Substitutions in a minibinder against a Leptospira ester cyclase

Target, an ester cyclase from Leptospira: MKANLGNREKISFILKELITNHNTTSIQDVFSNEYIVHTSKKDYKGHKIIIRWAKDLHNFFDNLKIVKIQFLVQTEEFIVWKRTLRGKIKASNNKNLKTGKTIQWDEMIVSKFKNGFIIEEWNNSEFLGALISKPN

Starting minibinder: MSKLKIYIDREKRVFIIINDEGTKAEVFLLGKGGELRLIPIKGNIKIDEDFFDDYKDAPSDAFDKVKTAEELEKLVEEVEKQ

The predicted pose of the binder on its target:
């Protein structure tokens, strides 16, 4: 099932599971145990960062949804893609992000695959979820 | 001679140079501290048609010229003058 998906479809699948279905149980089927993500602030290893990211987004937003997934560059090993998300702010201590307001944002991701698993990602954008999170 | 295209996103600090043949690309990630990461991509490259018009013409030597953040900025400025 999940193991039979192409790499583009694995990205779409796991984003839907994390954002739409509130489900983290399939992370290990898509992301390598050796997973690393490089962000503008620091690198994170393992699956905990993925779980924390999804949880923080759902804690901050109601009606969180995937507006669009776009694939800019695709090869066997690499996918450069953009996700556009939308949600209604339900809790904020940031004066620029008012409770009750619906916002939409996009993020550009480079995903590297090995043996059908995502082993490495780069997200160079300001990550809105990190802006709404308490200190790590 | 290969024609090169570049995708420019200054807000996310992401830049993609690709050849017309779709066999080589380089993704440039510019850190806020000025560090430059380069991700070389080879193989059969697919670009969604929705993005064809977002790529601008790049100098034919762009793959050879950009190794530092300063060189990337010079290239991007040159392209934006078009």
């Amino acid at each position: 099932m999940k193991a039979n998906l192409g790499n583009r479809e694995k990205i779409s699948f796991i984003l839907k599971e994390l954002i739409t279905n509130h489900n983290t149980t399939s992370i290990q089927d898509v992301f390598s145990n050796e997973y690393i993500v490089h962000t503008s602030k620091k690198d994170y290893k393992g699956h905990k960062i993925i779980i924390r990211w999804a949880k923080d987004l759902h804690n901050f937003f109601d009606n969180l949804k995937i507006v669009k997934i776009q694939f800019l560059v695709q090869t066997e090993e690499f996918i450069v893609w953009k996700r556009t998300l939308r949600g209604k702010i339900k809790a904020s201590n940031n004066k620029n992000l008012k409770t009750g307001k619906t916002i939409q944002w996009d993020e550009m991701i480079v995903s590297k695959f090995k043996n059908g698993f995502i082993i490495e990602e780069w997200n160079n954008s300001e990550f809105l979820g990190a802006l709404i999170s308490k200190p790590n | 001679m290969s024609k090169l295209k570049i995708y420019i996103d200054r807000e996310k600090r992401v830049f993609i140079i690709i050849n017309d043949e779709g066999t080589k690309a380089e993704v440039f990630l510019l850190g806020k501290g000025g560090e430059l990461r380069l991700i070389p991509i080879k193989g059969n490259i697919k670009i969604d048609e929705d993005f064809f018009d977002d790529y601008k013409d790049a100098p034919s030597d762009a793959f050879d010229k950009v190794k530092t953040a300063e060189e990337l900025e010079k290239l991007v400025e040159e392209v934006e003058k078009q």

All structures and binding effects were predicted by a model, and experiments might show otherwise.

Mutant 1. K46E/D48A changed a binder loop where Lys46 formed a backbone hydrogen bond with target Gln74, and Asp48 paired with target Arg8 and lay against Phe71. With these substitutions, the binder was predicted to bind less tightly. The backbone bond survived, but Ala48 only grazed the target, so the lost salt bridge probably contributed.

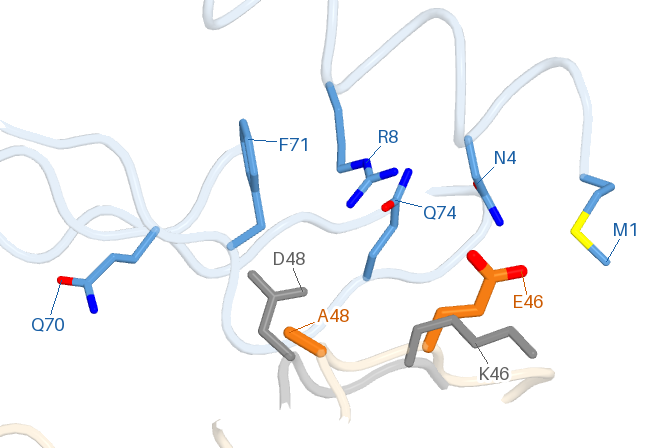
K46E/D48A, with old side chains gray, new ones orange and target residues, including Arg8, Phe71 and Gln74, blue. Only one of the repeated predictions is pictured each time, with dashes for its possible hydrogen bonds; the discussion ignores those that don't recur across predictions.

Mutant 2. L29F/R37Q altered binder strands 3 and 4, where Leu29 touched target Trp122 and Asn124, and Arg37 paired with target Asp43. In this mutant, the binder's predicted hold was stronger, and it became the working design. Phe29 additionally reached target Met108, Ile109, Val110 and Asn123, while Gln37 hydrogen-bonded to the Asn123 backbone. The ring plausibly covered this partly hydrophobic patch better, although neither substitution was tested alone.

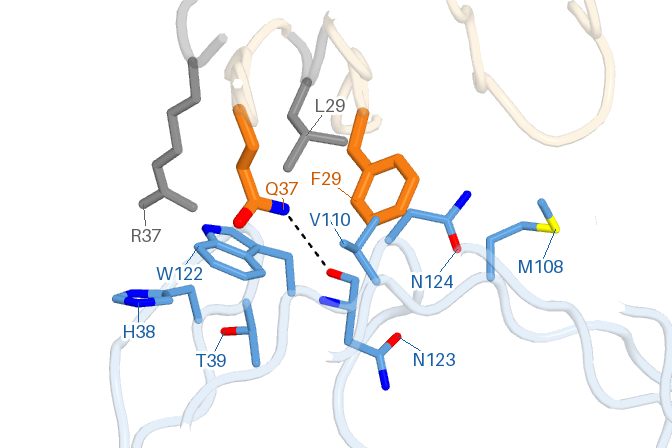
L29F/R37Q with target Met108, Val110, Trp122, Asn123 and Asn124.

Mutant 3. Q37D/N44I replaced binder Gln37, bonded to target Asn123, and loop residue Asn44, which grazed target Gln74 and Thr75. Predicted binding fell far behind that of the working design. Ile44 remained peripheral, and Asp37 made no stable contact, perhaps because a carboxylate cannot donate a hydrogen bond as an amide can.

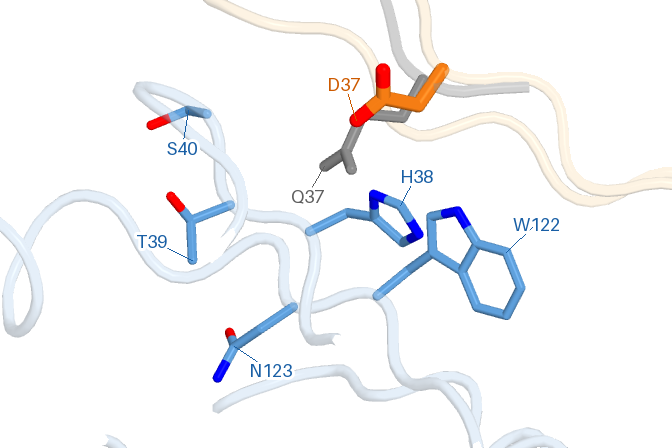
Q37D with target His38, Thr39, Trp122 and Asn123.

Mutant 4. E35V/F51M changed binder Glu35 on strand 4, which brushed target Ser40, and loop residue Phe51, which rested on target Gln70 and Leu72. With this pair, the binder was expected to bind less tightly. Val35 had no lasting contact, Met51 kept only target Leu72, and binder Gln37 lost its hydrogen bond. Reduced packing may have contributed.

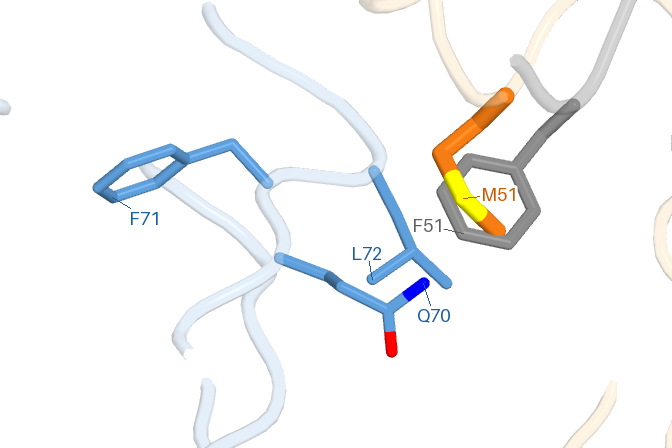
F51M with target Gln70, Phe71 and Leu72.

Mutant 5. K32N/E35L replaced binder Lys32, a loop residue then without a stable partner, and Glu35, near target Ser40. The mutant's modelled hold was weaker. Neither new residue engaged the target, and the contacts did not explain the loss.

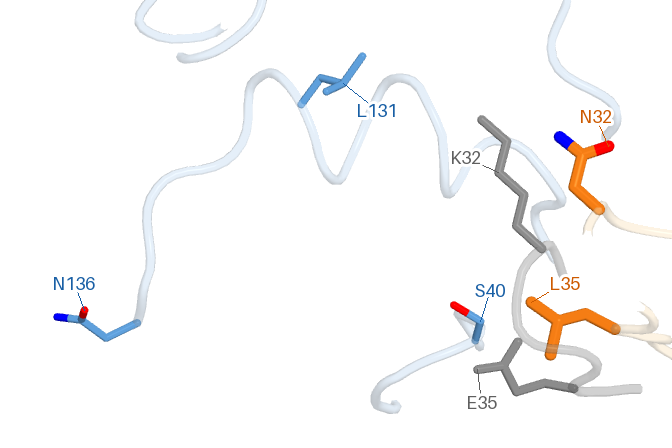
K32N/E35L with target Ser40, Leu131 and Asn136.

Mutant 6. E35T/I45T changed binder Glu35, near target Ser40, and loop residue Ile45, which leaned on target Thr75. Computed binding trailed that of the working design by a wide margin. Thr35 made no persistent contact, while Thr45 still met Thr75. Position 45 may prefer a larger nonpolar side chain, though its contacts revealed little.

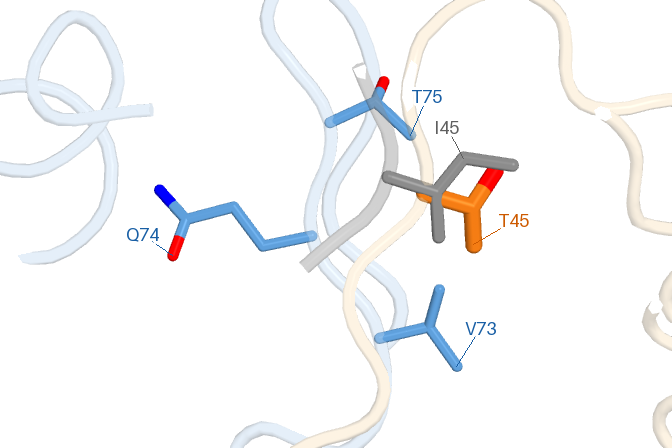
I45T with target Val73, Gln74 and Thr75.

Mutant 7. G31E/I39T altered binder Gly31 on strand 3, which had no regular partner, and Ile39 on strand 4, which lay against target Trp122. With both substitutions, the binder was predicted to bind far less tightly. It could not be placed reliably on the target, so a penalty for polar threonine beside the tryptophan remained conjecture.

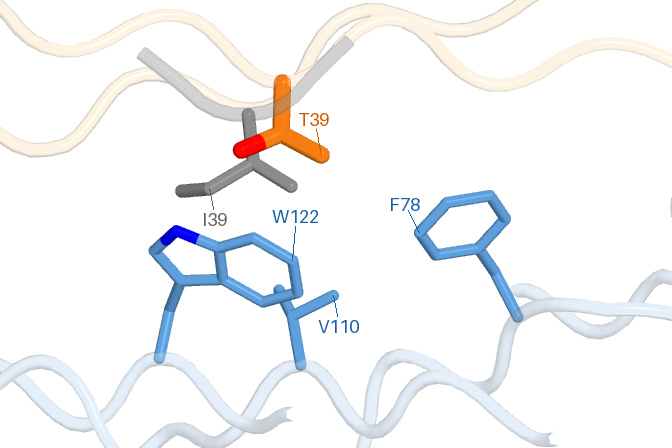
I39T with target Phe78, Val110 and Trp122.

Mutant 8. E35G/K42L changed binder Glu35 and Lys42 on strand 4, which skimmed target Ser40 and Thr75, respectively. Here the predicted hold was weaker. Gly35 lacked stable contacts, Leu42 stayed marginal, and binder Phe29 lost target Ile109. Glycine's flexibility may have loosened the strand.

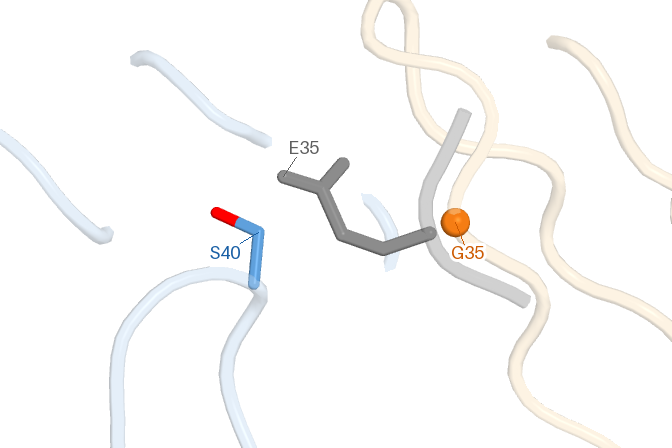
E35G with target Ser40.

Mutant 9. R13W/E35L replaced binder Arg13 on strand 2 and Glu35, in light contact with target Asn124 and Ser40, respectively. Modelled binding fell well short of the working design's. Both contacts stayed light, and binder Phe29 lost target Ile109. Mutant 5 shared E35L but suffered less, suggesting a cost for R13W.

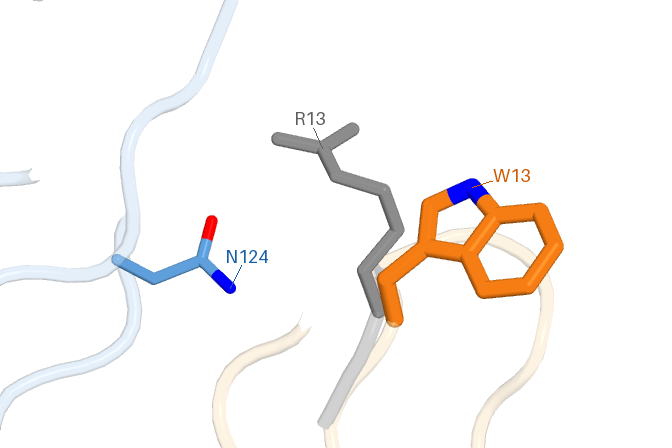
R13W with target Asn124.

Mutant 10. V27K/D48K changed binder Val27 on strand 3, which touched target Val110, and Asp48, which engaged target Arg8, Phe71 and Leu72. With two lysines, the binder was expected to bind much less tightly. No dependable bound arrangement emerged. Positive charge would plausibly suit neither nonpolar Val110 nor cationic Arg8 on the target.

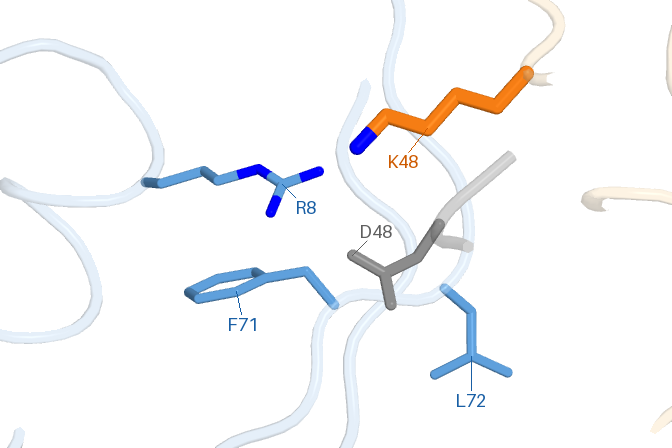
D48K laid onto the earlier design's pose, with target Arg8, Phe71 and Leu72.

Mutant 11. R13E/E35N altered binder Arg13 and Glu35, which grazed target Asn124 and Ser40. The computed hold was far weaker. The new residues touched just as lightly, while binder Gln37 lost its bond to target Asn123. Charge reversal at position 13 may have been unfavorable, but was not isolated.

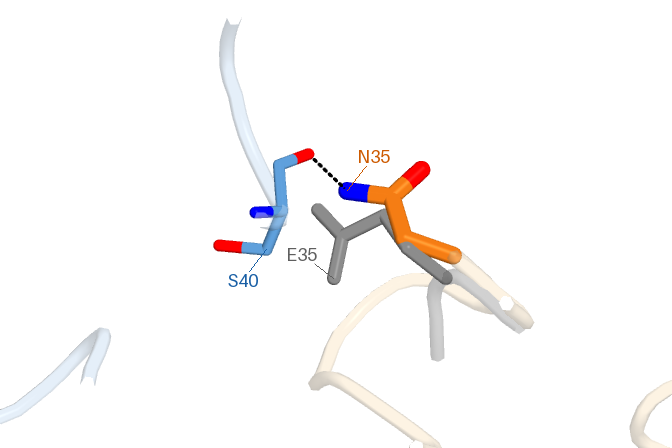
E35N with target Ser40.

Mutant 12. K12N/I47V changed two binder loop residues. Lys12 paired with target Asp106 but sat near target Lys82, and Ile47 brushed target Leu72. Predicted binding surpassed that of the working design, and both substitutions were retained. Asn12 kept a backbone bond to target Asn124 and met Met108, while Val47 remained marginal. Relief of lysine–lysine repulsion may have outweighed the lost salt bridge.

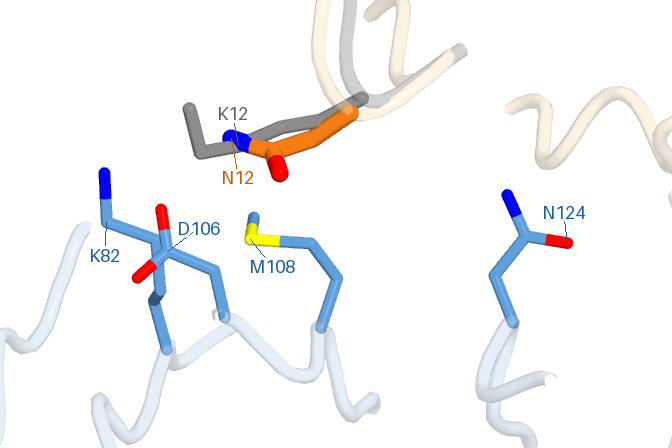
K12N with target Lys82, Asp106, Met108 and Asn124.

Mutant 13. I41F/D48F replaced binder Ile41 on strand 4, against target Phe78, and Asp48, the partner of target Arg8. With these rings, the binder was predicted to bind far less tightly. Both touched more of the target, but the salt bridge vanished and the binder shifted, separating its Val27 from target Val110 and its Phe29 from target Ile109. The added bulk probably disturbed the fit.

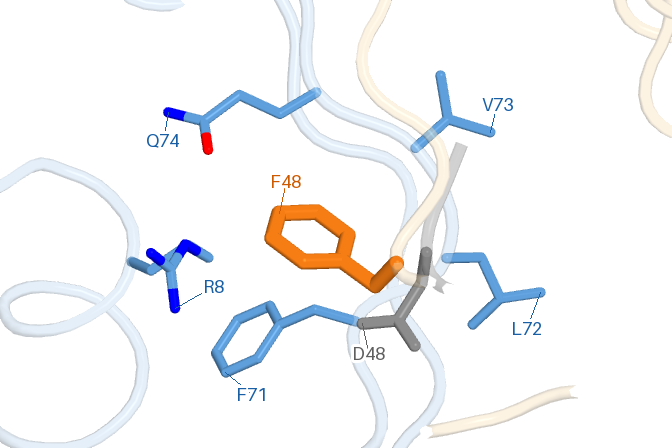
D48F with target Arg8, Phe71, Leu72, Val73 and Gln74.

Mutant 14. Q37E/N44M changed binder Gln37, bonded to target Asn123, and Asn44, close to target Gln74 and Thr75. The modelled hold was much weaker. Glu37 lost the bond, Met44 stayed peripheral, and binder Asn12 and Phe29 left target Met108, despite new binder contacts with target Lys82. As in mutant 3, an acid seemed a poor replacement for the amide, though position 44 changed both times.

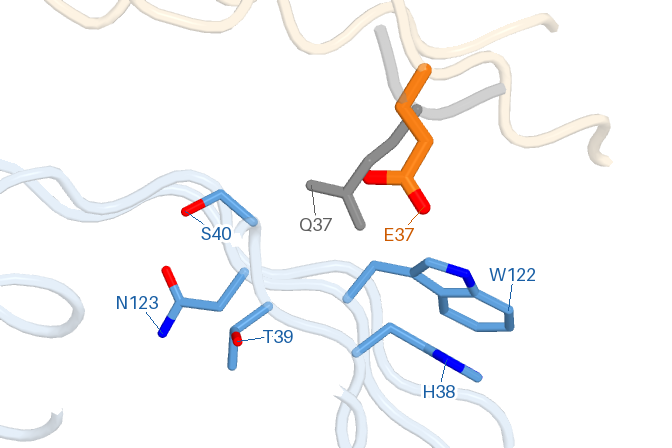
Q37E with target His38, Thr39, Trp122 and Asn123.

Mutant 15. V14W/I16L altered binder strand 2, where Val14 rested on target Met108 and Ile16 skimmed target Leu72, Val73 and Val80. Computed binding resembled that of the working design, which was kept. Trp14 added target Leu72 and Val80, and Leu16 remained marginal. Lost bonds from binder Arg13 and Asp48 to target Asn124 and Arg8 may have offset the extra packing.

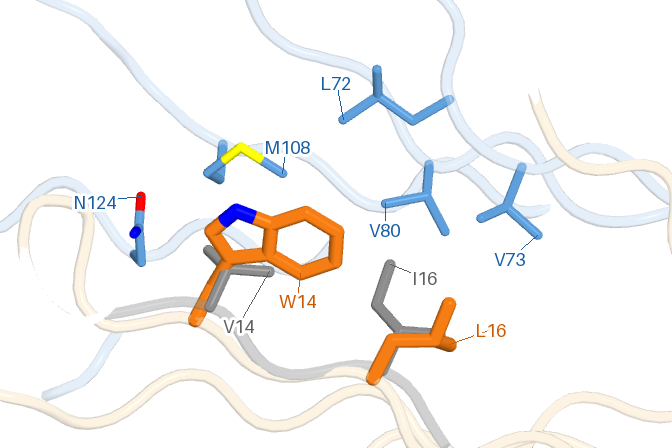
V14W/I16L with target Leu72, Val73, Val80 and Met108.

Mutant 16. R13F/D48Y replaced binder Arg13, by then bonded to target Asn124 and Glu126, and Asp48, paired with target Arg8. With these changes, the binder was expected to bind less tightly. Phe13 disengaged, while Tyr48 gained target Val73 and a hydrogen bond to Gln74, apparently too little to replace the salt bridges.

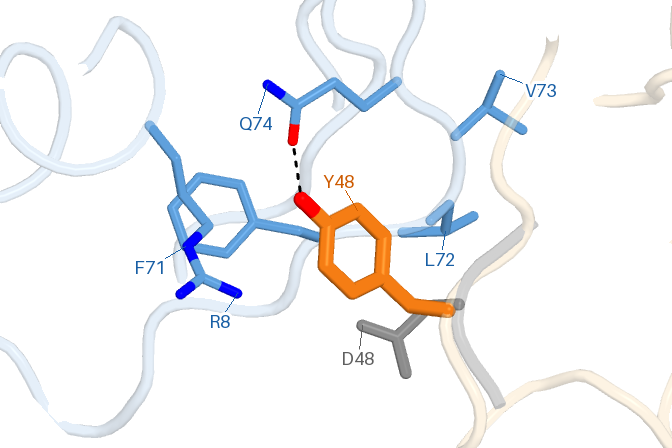
D48Y with target Arg8, Phe71, Leu72, Val73 and Gln74.

Mutant 17. I39F/I41V changed the binder isoleucines lying against target Trp122 and Phe78. The predicted hold was far weaker. Phe39 gained target Val110, but Val41 lost Phe78, and binder Val27 and Phe29 surrendered packing. The ring may have crowded its neighbors while valine fell short.

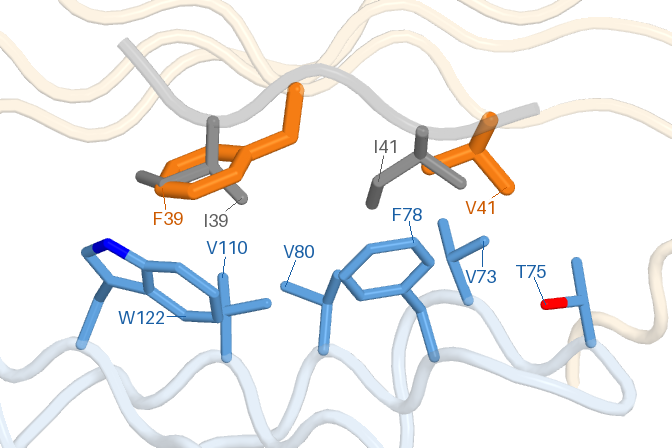
I39F/I41V with target Phe78, Val110 and Trp122.

Mutant 18. V14E/I45L replaced binder Val14, on target Met108, and Ile45, on target Thr75. Modelled binding exceeded that of the working design, and the pair was carried forward. Glu14 kept the Met108 contact and hydrogen-bonded to that residue's backbone, Leu45 settled on target Val73, and binder Tyr7 bonded to target Lys82. Together these gains presumably outweighed repulsion near target Asp106 and loss of the salt bridge to target Arg8.

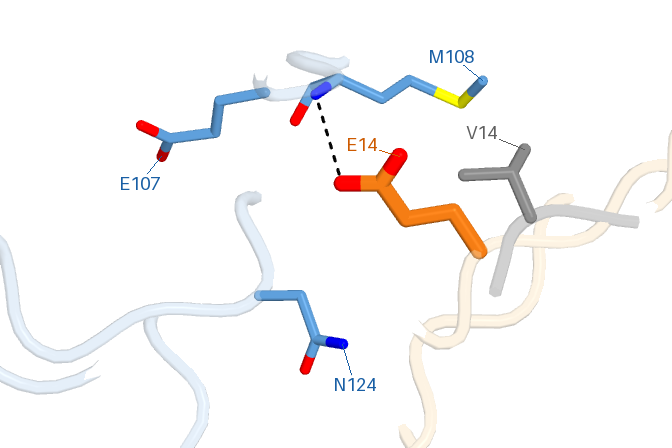
V14E with target Glu107, Met108 and Asn124.

Mutant 19. I16M/F29T changed binder Ile16, then against target Met108, and Phe29, which covered target Met108, Val110 and Trp122 through Asn124. With this pair, the binder was predicted to bind far less tightly. Met16 moved to target Leu72, Val73 and Val80, Thr29 kept only Asn124, and binder Asn12 and Gln37 lost hydrogen bonds. Removal of the ring was the likelier cause, consistent with mutant 2.

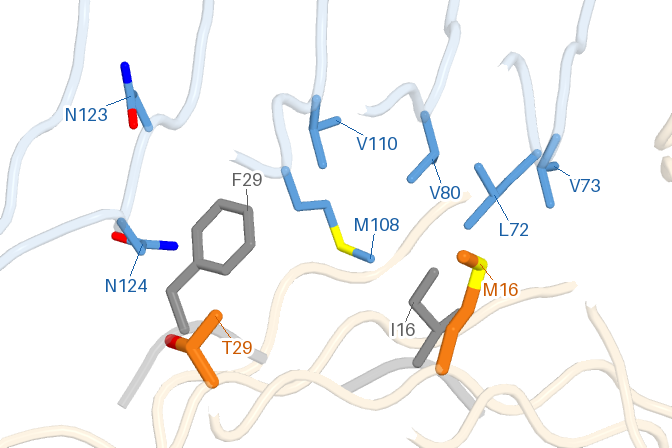
I16M/F29T with target Leu72, Val73, Val80, Met108, Val110 and Asn124.

The best design was mutant 18, which carried K12N/V14E/L29F/R37Q/I45L/I47V. It was predicted to bind far better than the starting minibinder, with a confidently modelled interface.

Final sequence: MSKLKIYIDRENREFIIINDEGTKAEVFFLGKGGELQLIPIKGNLKVDEDFFDDYKDAPSDAFDKVKTAEELEKLVEEVEKQ

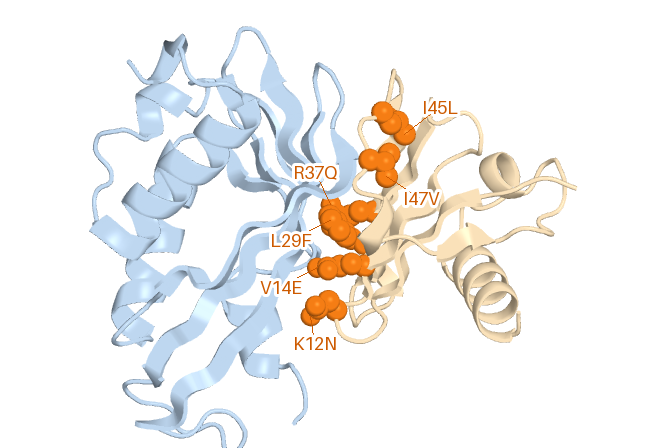
The final complex, with the target pale blue, the binder pale orange and side chains differing from the start as orange spheres.

Overall, the predictions favored well-fitted nonpolar packing: an aromatic ring at binder position 29 over target Met108, Val110 and Trp122, supported by aliphatic residues at 27, 39 and 41 against target Val110, Trp122 and Phe78, respectively. Along the target strand from Gln70 to Gln74, they favored binder Leu45 and Phe51, with backbone hydrogen bonds from Lys46 and Asp48. The preferred polar binder residues were Asn12 near target Asp106, Glu14 at the target Met108 backbone and Gln37 at the target Asn123 backbone.

The predictions disfavored acids at binder position 37, threonine at 29, 39 or 45, rings at 39 or 41, lysine at 27, and replacement of Arg13, Asp48 or the lightly engaged Glu35. Because substitutions always came in pairs, each single-position preference remained an inference.